The target is a PqqD family protein from Erythrobacteraceae, possibly a single domain of it. Its site combines a glutamate-rich helical face with a neighbouring strand and loop.

Target sequence: MTQAKEMQQIFAPADDVLMSDAGELKVLMSMQQGHFVELNATGRAIWERLDGMATLAAIAADLQDVYDIPPEQCEAEVLEFVGNLREHRLVEPRD

The binder is a nanobody that starts as: EVQLQASGGGLVQPGGSLRLSCAASGITVSSYAMSWYRQAPGKQREVVATIYTSGVALYQDSVEGRFTISRDMAKNTVYLQMNSLKPEDTAVYFCNAHPIGIANENYWGQGTQVTVSS

All structures and binding effects described here are computed; none is measured. Numbering runs sequentially along each chain, without an antibody scheme.

Initially, the binder's CDR2 loop lays Tyr52, Thr53 and Leu58 along the target helix from Glu72 to Glu80. Its CDR3 loop, through residues 100 to 104, spans that helix and target Val37, Glu38 and Asn40. Each trial modifies the parent sequence, the best design so far.

## Trial 1

Suppose the binder takes Glu105Tyr. Would that be a predicted upgrade for binding? No, more of a wash. Glu105 only grazes target His88, and tyrosine finds no steady partner. Binder Ala33 also loses its backbone hydrogen bond to target Glu80, at no evident cost. The parent sequence stays.

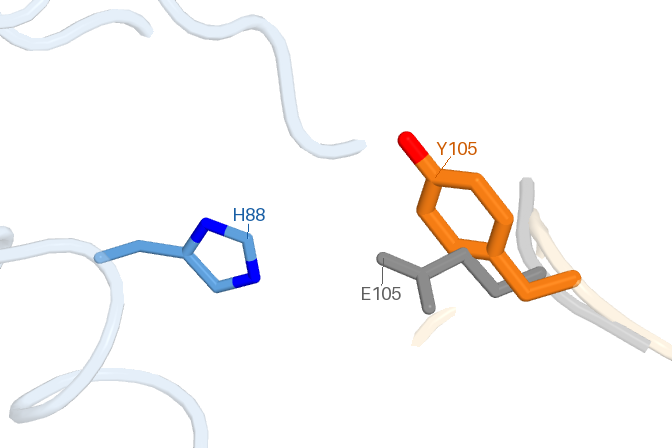
Glu105Tyr near target His88, with the old side chain gray, the new one orange and the target blue. These views use one predicted model apiece and draw its polar contacts as dashes; only those that persist from model to model count as bonds in the text.

## Trial 2

Could you say whether Pro99Leu is favourable for binding? Yes, it is predicted to be favourable. Proline hardly reaches target Asn84, whereas leucine rests against it. A flexible aliphatic residue may suit this part of CDR3 better than a rigid ring. Leu99 is carried forward.

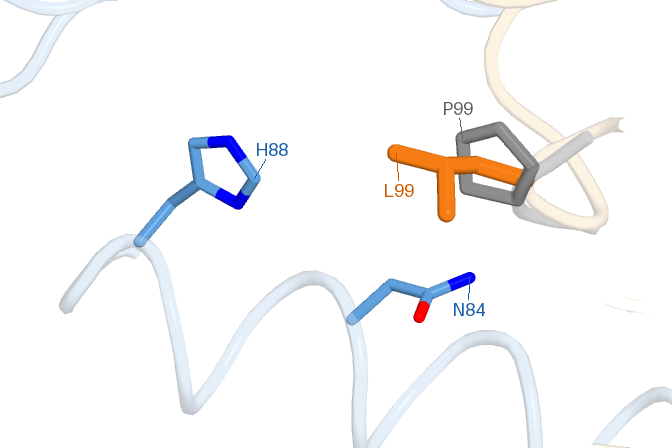
Pro99Leu beside target Asn84 and His88.

## Trial 3

Up, down or flat: how does Ile100Leu affect predicted binding? Down. Leucine keeps the packing against target Glu77 and Glu80 and the backbone hydrogen bond to target Asn84, and adds target Phe81. These contacts do not explain the loss; perhaps isoleucine's branch near the backbone shapes the loop better. Ile100 stays.

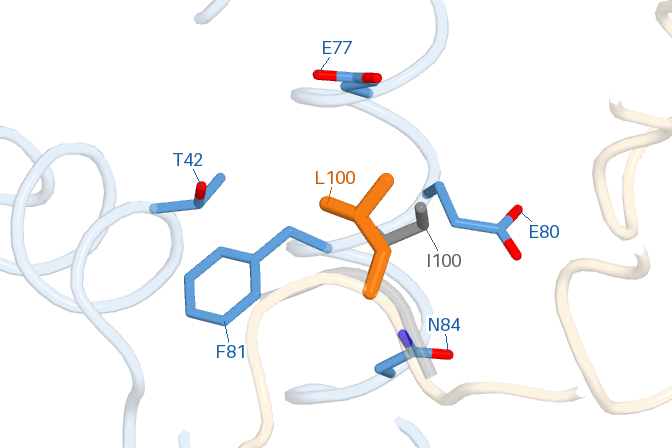
Ile100Leu among target Glu77, Glu80, Phe81 and Asn84.

## Trial 4

Do Tyr52His, Thr53Asn and Leu99His together cost any binding? Yes, much predicted binding is lost. In the parent sequence, Tyr52 hydrogen-bonds to target Glu77, Thr53 to target Glu80, and Leu99 leans on target Asn84. The variant cannot be placed reliably, so its contacts are unknown and no single replacement can be blamed. All are discarded.

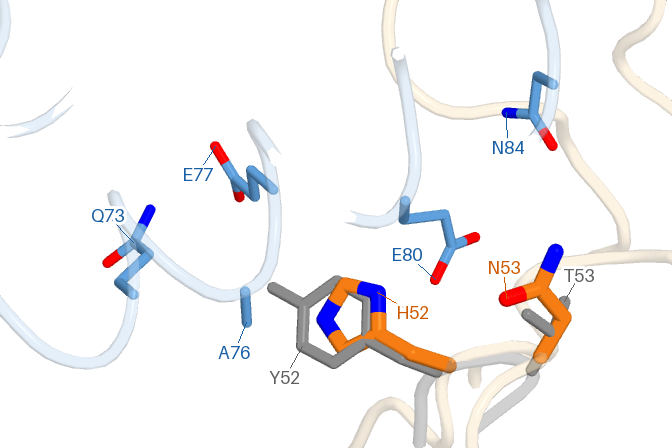
Tyr52His and Thr53Asn with target Ala76, Glu77 and Glu80.

## Trial 5

Do Ala33Pro, Thr53Asn and Leu58Ile strengthen the binder's hold? No, predicted binding gets weaker. Pro33 in CDR1 still only brushes target Glu80, and Ile58 still meets target Glu72 and Gln73. Asn53 keeps the backbone hydrogen bond to target Glu80 but lacks the one from threonine's hydroxyl, a plausible cost. Binder Ile100 and Asn104 also lose hydrogen bonds, to target Asn84 and Glu38 respectively. Nothing is kept.

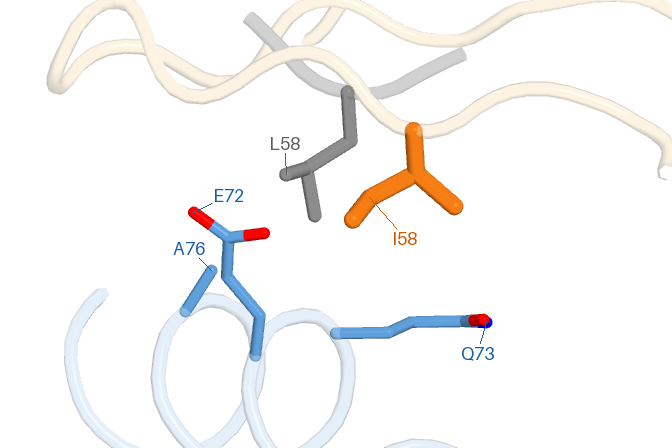
Leu58Ile beside target Glu72, Gln73 and Ala76.

## Trial 6

Rank the combination of Leu99Glu, Ala103Lys and Asn104Tyr against the parent sequence: which is predicted to bind more strongly? The parent sequence, by far, and it stays. Glu99 adds a hydrogen bond to target His88, and Lys103 a salt bridge to target Glu38. However, position 103 stops packing against target Asn40, and Tyr104 bonds to target Glu38 without asparagine's hold on its backbone. New polar pairings may not repay a poorer fit along the strand.

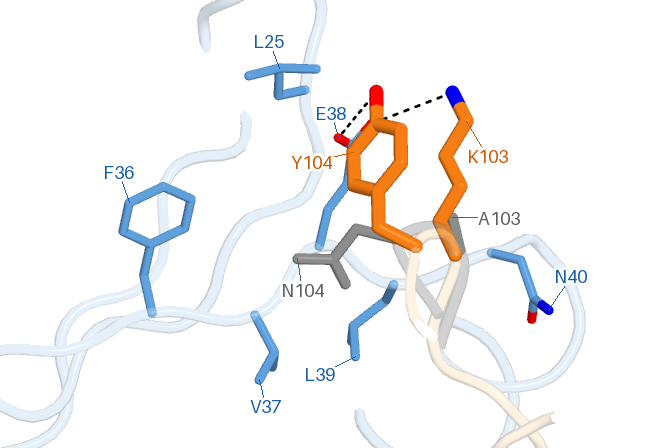
Ala103Lys and Asn104Tyr along target Val37, Glu38 and Asn40.

## Trial 7

Suppose Tyr52Gly is swapped in. Would that be an upgrade? No, a large predicted downgrade. Tyrosine lies across target Ala76, Glu77 and Glu80 and hydrogen-bonds to Glu77. Glycine has no side chain for either job, and no dependable binding arrangement emerges. Tyr52 appears to be an anchor and is retained.

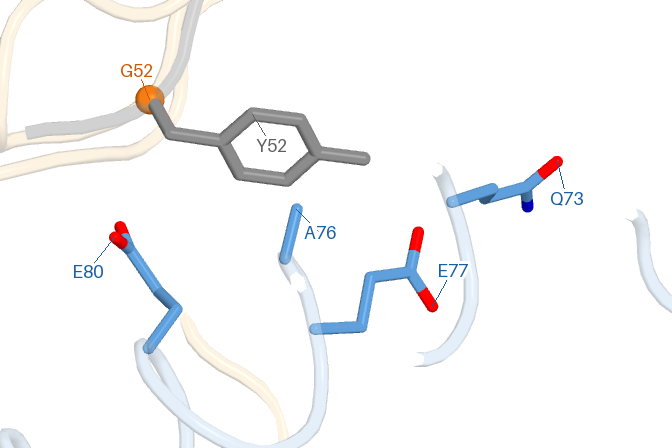
Tyr52Gly laid onto the earlier design's pose, with target Ala76, Glu77 and Glu80.

## Trial 8

Is combining Leu99Pro, Ile100Val and Gly101Leu favourable for binding? No, it is predicted to be very unfavourable. In the parent sequence, this stretch bridges the target helix and the backbone of target Asn40. The variant's placement is too uncertain for contacts to explain the drop, though it does undo the earlier gain at position 99. It is set aside.

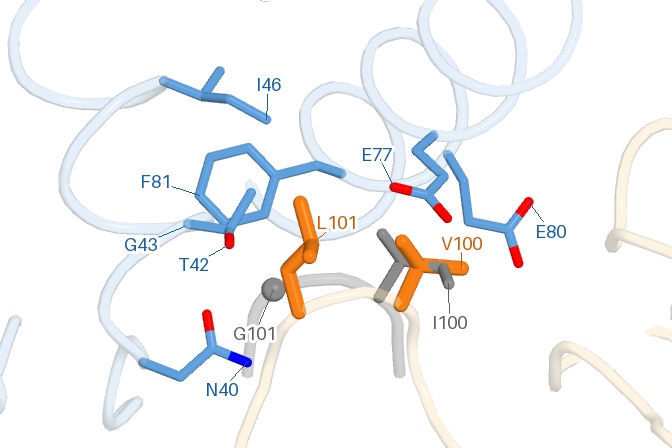
Gly101Leu and Ile100Val with target Asn40, Thr42, Glu77 and Phe81.

## Trial 9

Does predicted binding go up, down or stay flat with Thr53Val, Gly101Ala and Ile102Leu? Sharply down. Valine resembles threonine in shape but lacks the hydroxyl that bonds to target Glu80. Ala101 newly presses against target Thr42 and Phe81, and Leu102 also reaches that phenylalanine, while binder Ala103 and Asn104 lose some packing. Both the missing hydroxyl and crowding could contribute. The parent sequence stands.

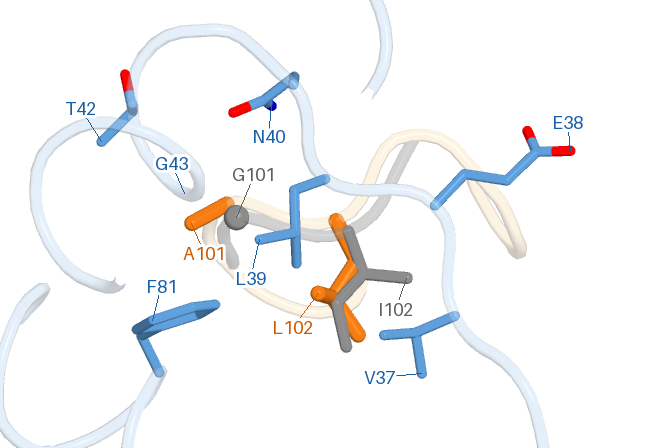
Gly101Ala and Ile102Leu among target Val37, Asn40, Thr42 and Phe81.

## Trial 10

Do Ser54Thr, Val56Ile and Ile100Val cost anything in binding? No, the variant gains predicted binding. Binder positions 54 and 56 still only skim target Glu80 and Gln3 respectively. Val100 keeps isoleucine's contacts and adds target Phe81. Leucine reached that ring too, so valine's compact, beta-branched shape may matter more, but no replacement is isolated here. All three are carried forward.

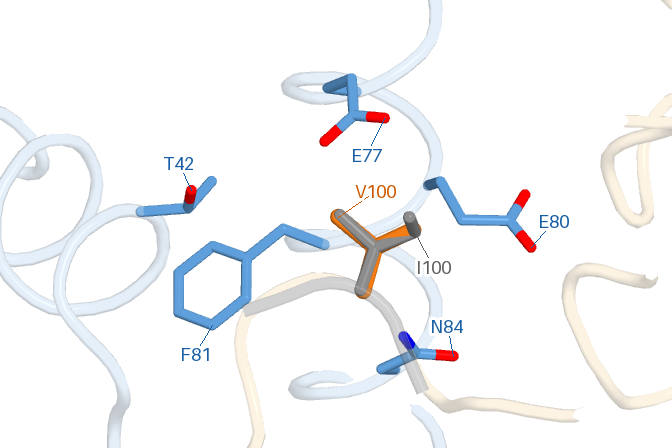
Ile100Val among target Glu77, Glu80, Phe81 and Asn84.

## Trial 11

Does Leu99Met strengthen the hold on the target? No, predicted binding stays roughly where it was. Methionine trades leucine's packing against target Asn84 for glancing contact with target Asn84 and His88. This suggests that a flexible nonpolar residue can serve without that close packing. Leu99 remains.

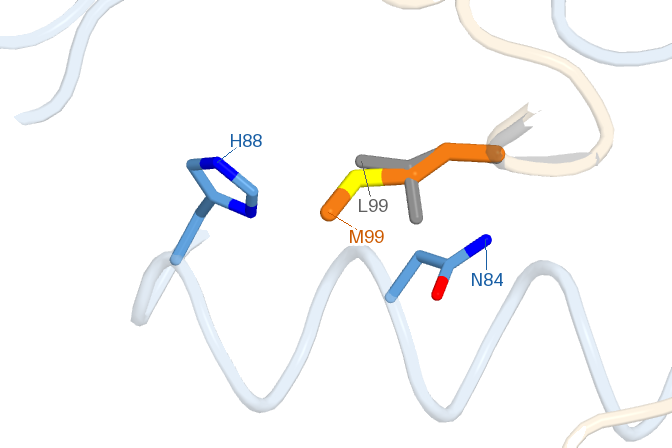
Leu99Met beside target Asn84 and His88.

## Trial 12

Which is predicted to bind more strongly, Gly101Leu or the parent sequence? The parent sequence, by a wide margin. Leucine preserves the backbone hydrogen bond with target Asn40 and pushes against target Thr42, Gly43 and Phe81. Meanwhile, binder Val100 loses its hold on target Phe81 and Asn84, and binder Ala103 on target Asn40. The added bulk probably displaces its neighbours, so more local contact makes a poorer loop. Gly101 stays.

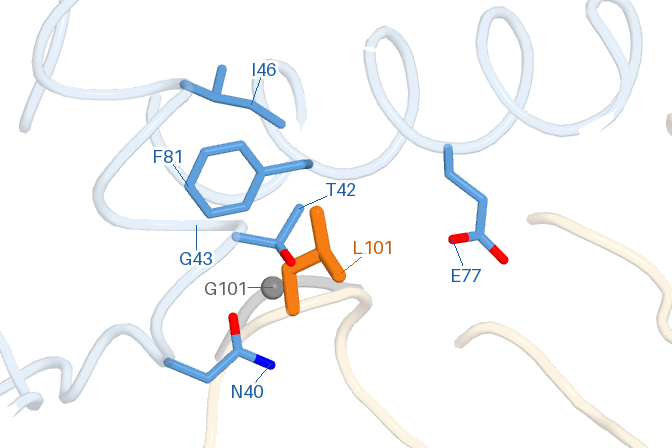
Gly101Leu among target Asn40, Thr42, Gly43 and Phe81.

## Trial 13

Suppose Ala57Ile, Asn104Asp and Glu105Ser arrive together. Would that be an upgrade? Yes, a predicted upgrade. Binder positions 57 and 105 have no stable target contact before or after. Asp104 gives up asparagine's hydrogen bond and packing with target Glu38 and puts a like charge nearby, so direct contacts do not explain the gain. Binder Ile56 now settles against target Gln3 and Ala76, suggesting an indirect benefit. All three replacements are kept.

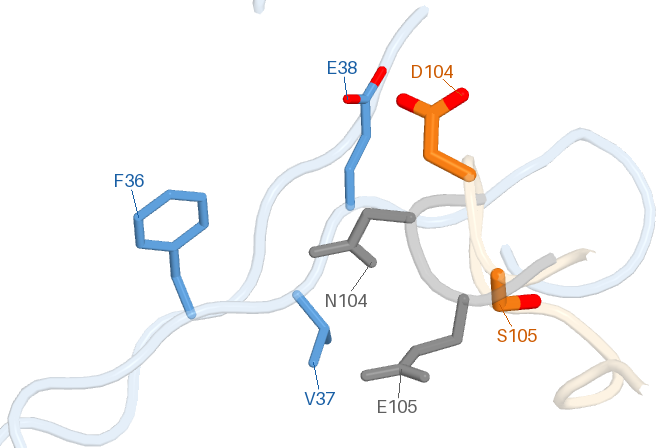
Asn104Asp and Glu105Ser near target Phe36, Val37 and Glu38.

## Trial 14

Would you call Tyr32Leu, Tyr52Ser and Leu58Gly a favourable set? No, it is strongly unfavourable for predicted binding. The binder shifts position: residues 52 and 58 leave the helix, with Ser52 meeting target Phe36 and Gly58 grazing target Gly34 and Phe36. Residue 32 loses its faint contact with target Glu80. Shrinking the CDR2 side chains probably removes what seats the binder on the helix. The set is dropped.

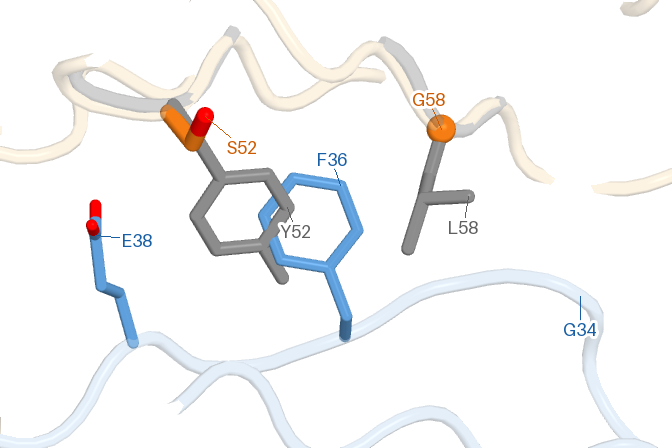
Tyr52Ser and Leu58Gly near target Gly34, Phe36 and Glu38, with the old binder laid onto the new pose.

## Trial 15

Up, down or flat: where do Thr53Ser, Thr54Ser and Leu99Tyr send predicted binding? Down. Ser53 keeps the hydrogen bonds to target Glu80 but, lacking threonine's methyl, loses the packing. Ser54 remains peripheral. Tyr99 adds hydrogen bonds to target Glu87 and His88, while binder Ala103 slips off target Asn40. The lost packing may outweigh the new bonds. The parent sequence is unchanged.

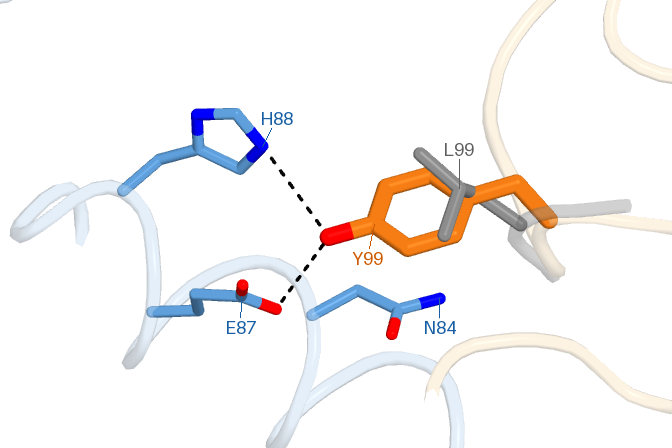
Leu99Tyr beside target Asn84, Glu87 and His88.

## Trial 16

Is there a binding cost to Thr54Arg, Leu58Tyr and Leu99Phe? Yes, predicted binding is lost. Arg54 turns a faint contact into a salt bridge with target Glu80 and lies against target Gly83. Yet Tyr58 loses target Glu72, Phe99 scarcely meets target Asn84, and binder Val100 loses its backbone bond to that asparagine. The aromatic rings may fit less well than the leucines. None of these replacements is kept.

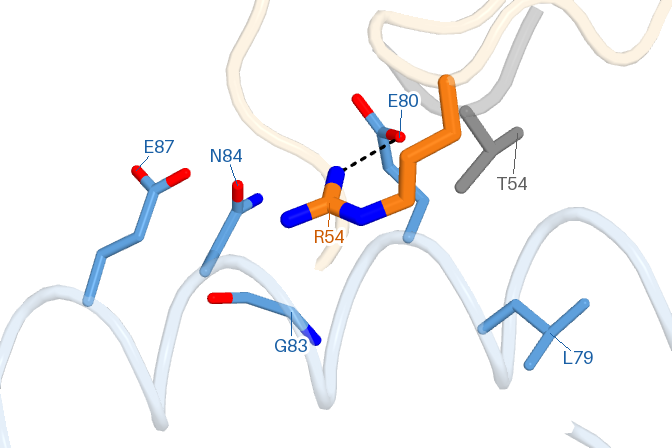
Thr54Arg near target Leu79, Glu80 and Gly83.

## Trial 17

Do Ala33Ser, Thr53Asp and Ile102Val tighten the binder's grip? No, modelled binding weakens. Ser33 gains a hydrogen bond to target Glu80 and Asp53 one to target Asn84, but the aspartate also brings negative charge close to target Glu80. The shorter Val102 only brushes target Val37, and binder Ile56 and Val100 lose contacts. Repulsion and looser packing are both plausible causes. The variant is discarded.

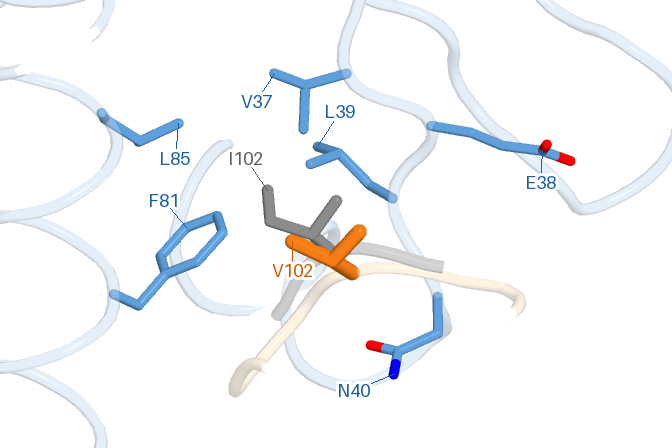
Ile102Val near target Val37, Glu38 and Asn40.

## Trial 18

Rank Gly101Ser against the parent sequence: which is expected to bind more strongly? The parent sequence, by far. Serine keeps the backbone bond with target Asn40, adds a hydrogen bond to target Thr42 and meets target Phe81. However, binder Val100 loses its contacts with target Phe81 and Asn84, and binder Ile102 leaves target Val37. Even a small side chain seems to unseat the loop. Gly101 is retained.

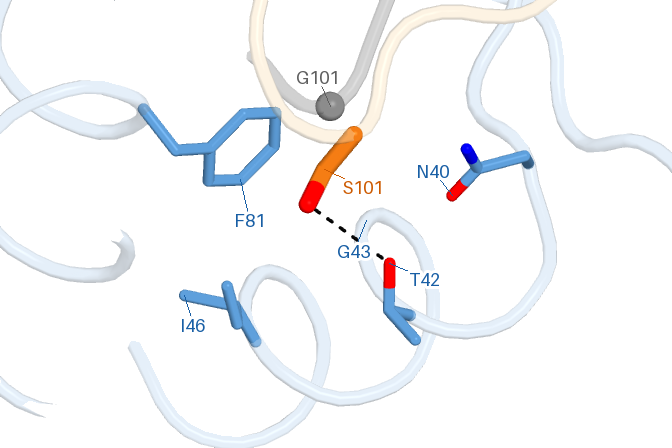
Gly101Ser among target Asn40, Thr42 and Phe81.

## The design and its interface

The best design overall comes from trial 13: EVQLQASGGGLVQPGGSLRLSCAASGITVSSYAMSWYRQAPGKQREVVATIYTTGIILYQDSVEGRFTISRDMAKNTVYLQMNSLKPEDTAVYFCNAHLVGIADSNYWGQGTQVTVSS

It carries Ser54Thr, Val56Ile, Ala57Ile, Pro99Leu, Ile100Val, Asn104Asp and Glu105Ser. Its interface is confidently modelled, and its predicted binding is far better than that of the start.

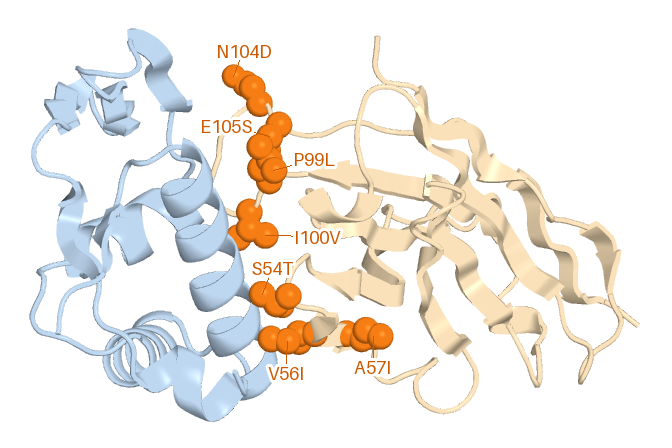
The final complex, with the target pale blue, the binder pale orange and side chains that differ from the start as orange spheres.

Along the target helix, the predictions favour an aromatic hydrogen-bonding residue at binder position 52, namely tyrosine, and a threonine at 53 that both bonds to and packs against target Glu80. Aliphatic Ile56 and Leu58 extend this surface.

In CDR3, they favour leucine or methionine at 99, a beta-branched residue at 100, and glycine at 101 to pair with the backbone of target Asn40. Binder Ile102 covers target Val37, and small Ala103 pairs with the backbone of target Glu38. The preferences at 53, 56, 58, 102 and 103 rest on combined replacements and are less certain.

The predictions argue against shrinking binder Tyr52, adding a side chain at 101, or placing an acid at 53. They also caution against counting on extra salt bridges or hydrogen bonds when these come at the expense of existing packing and backbone contacts.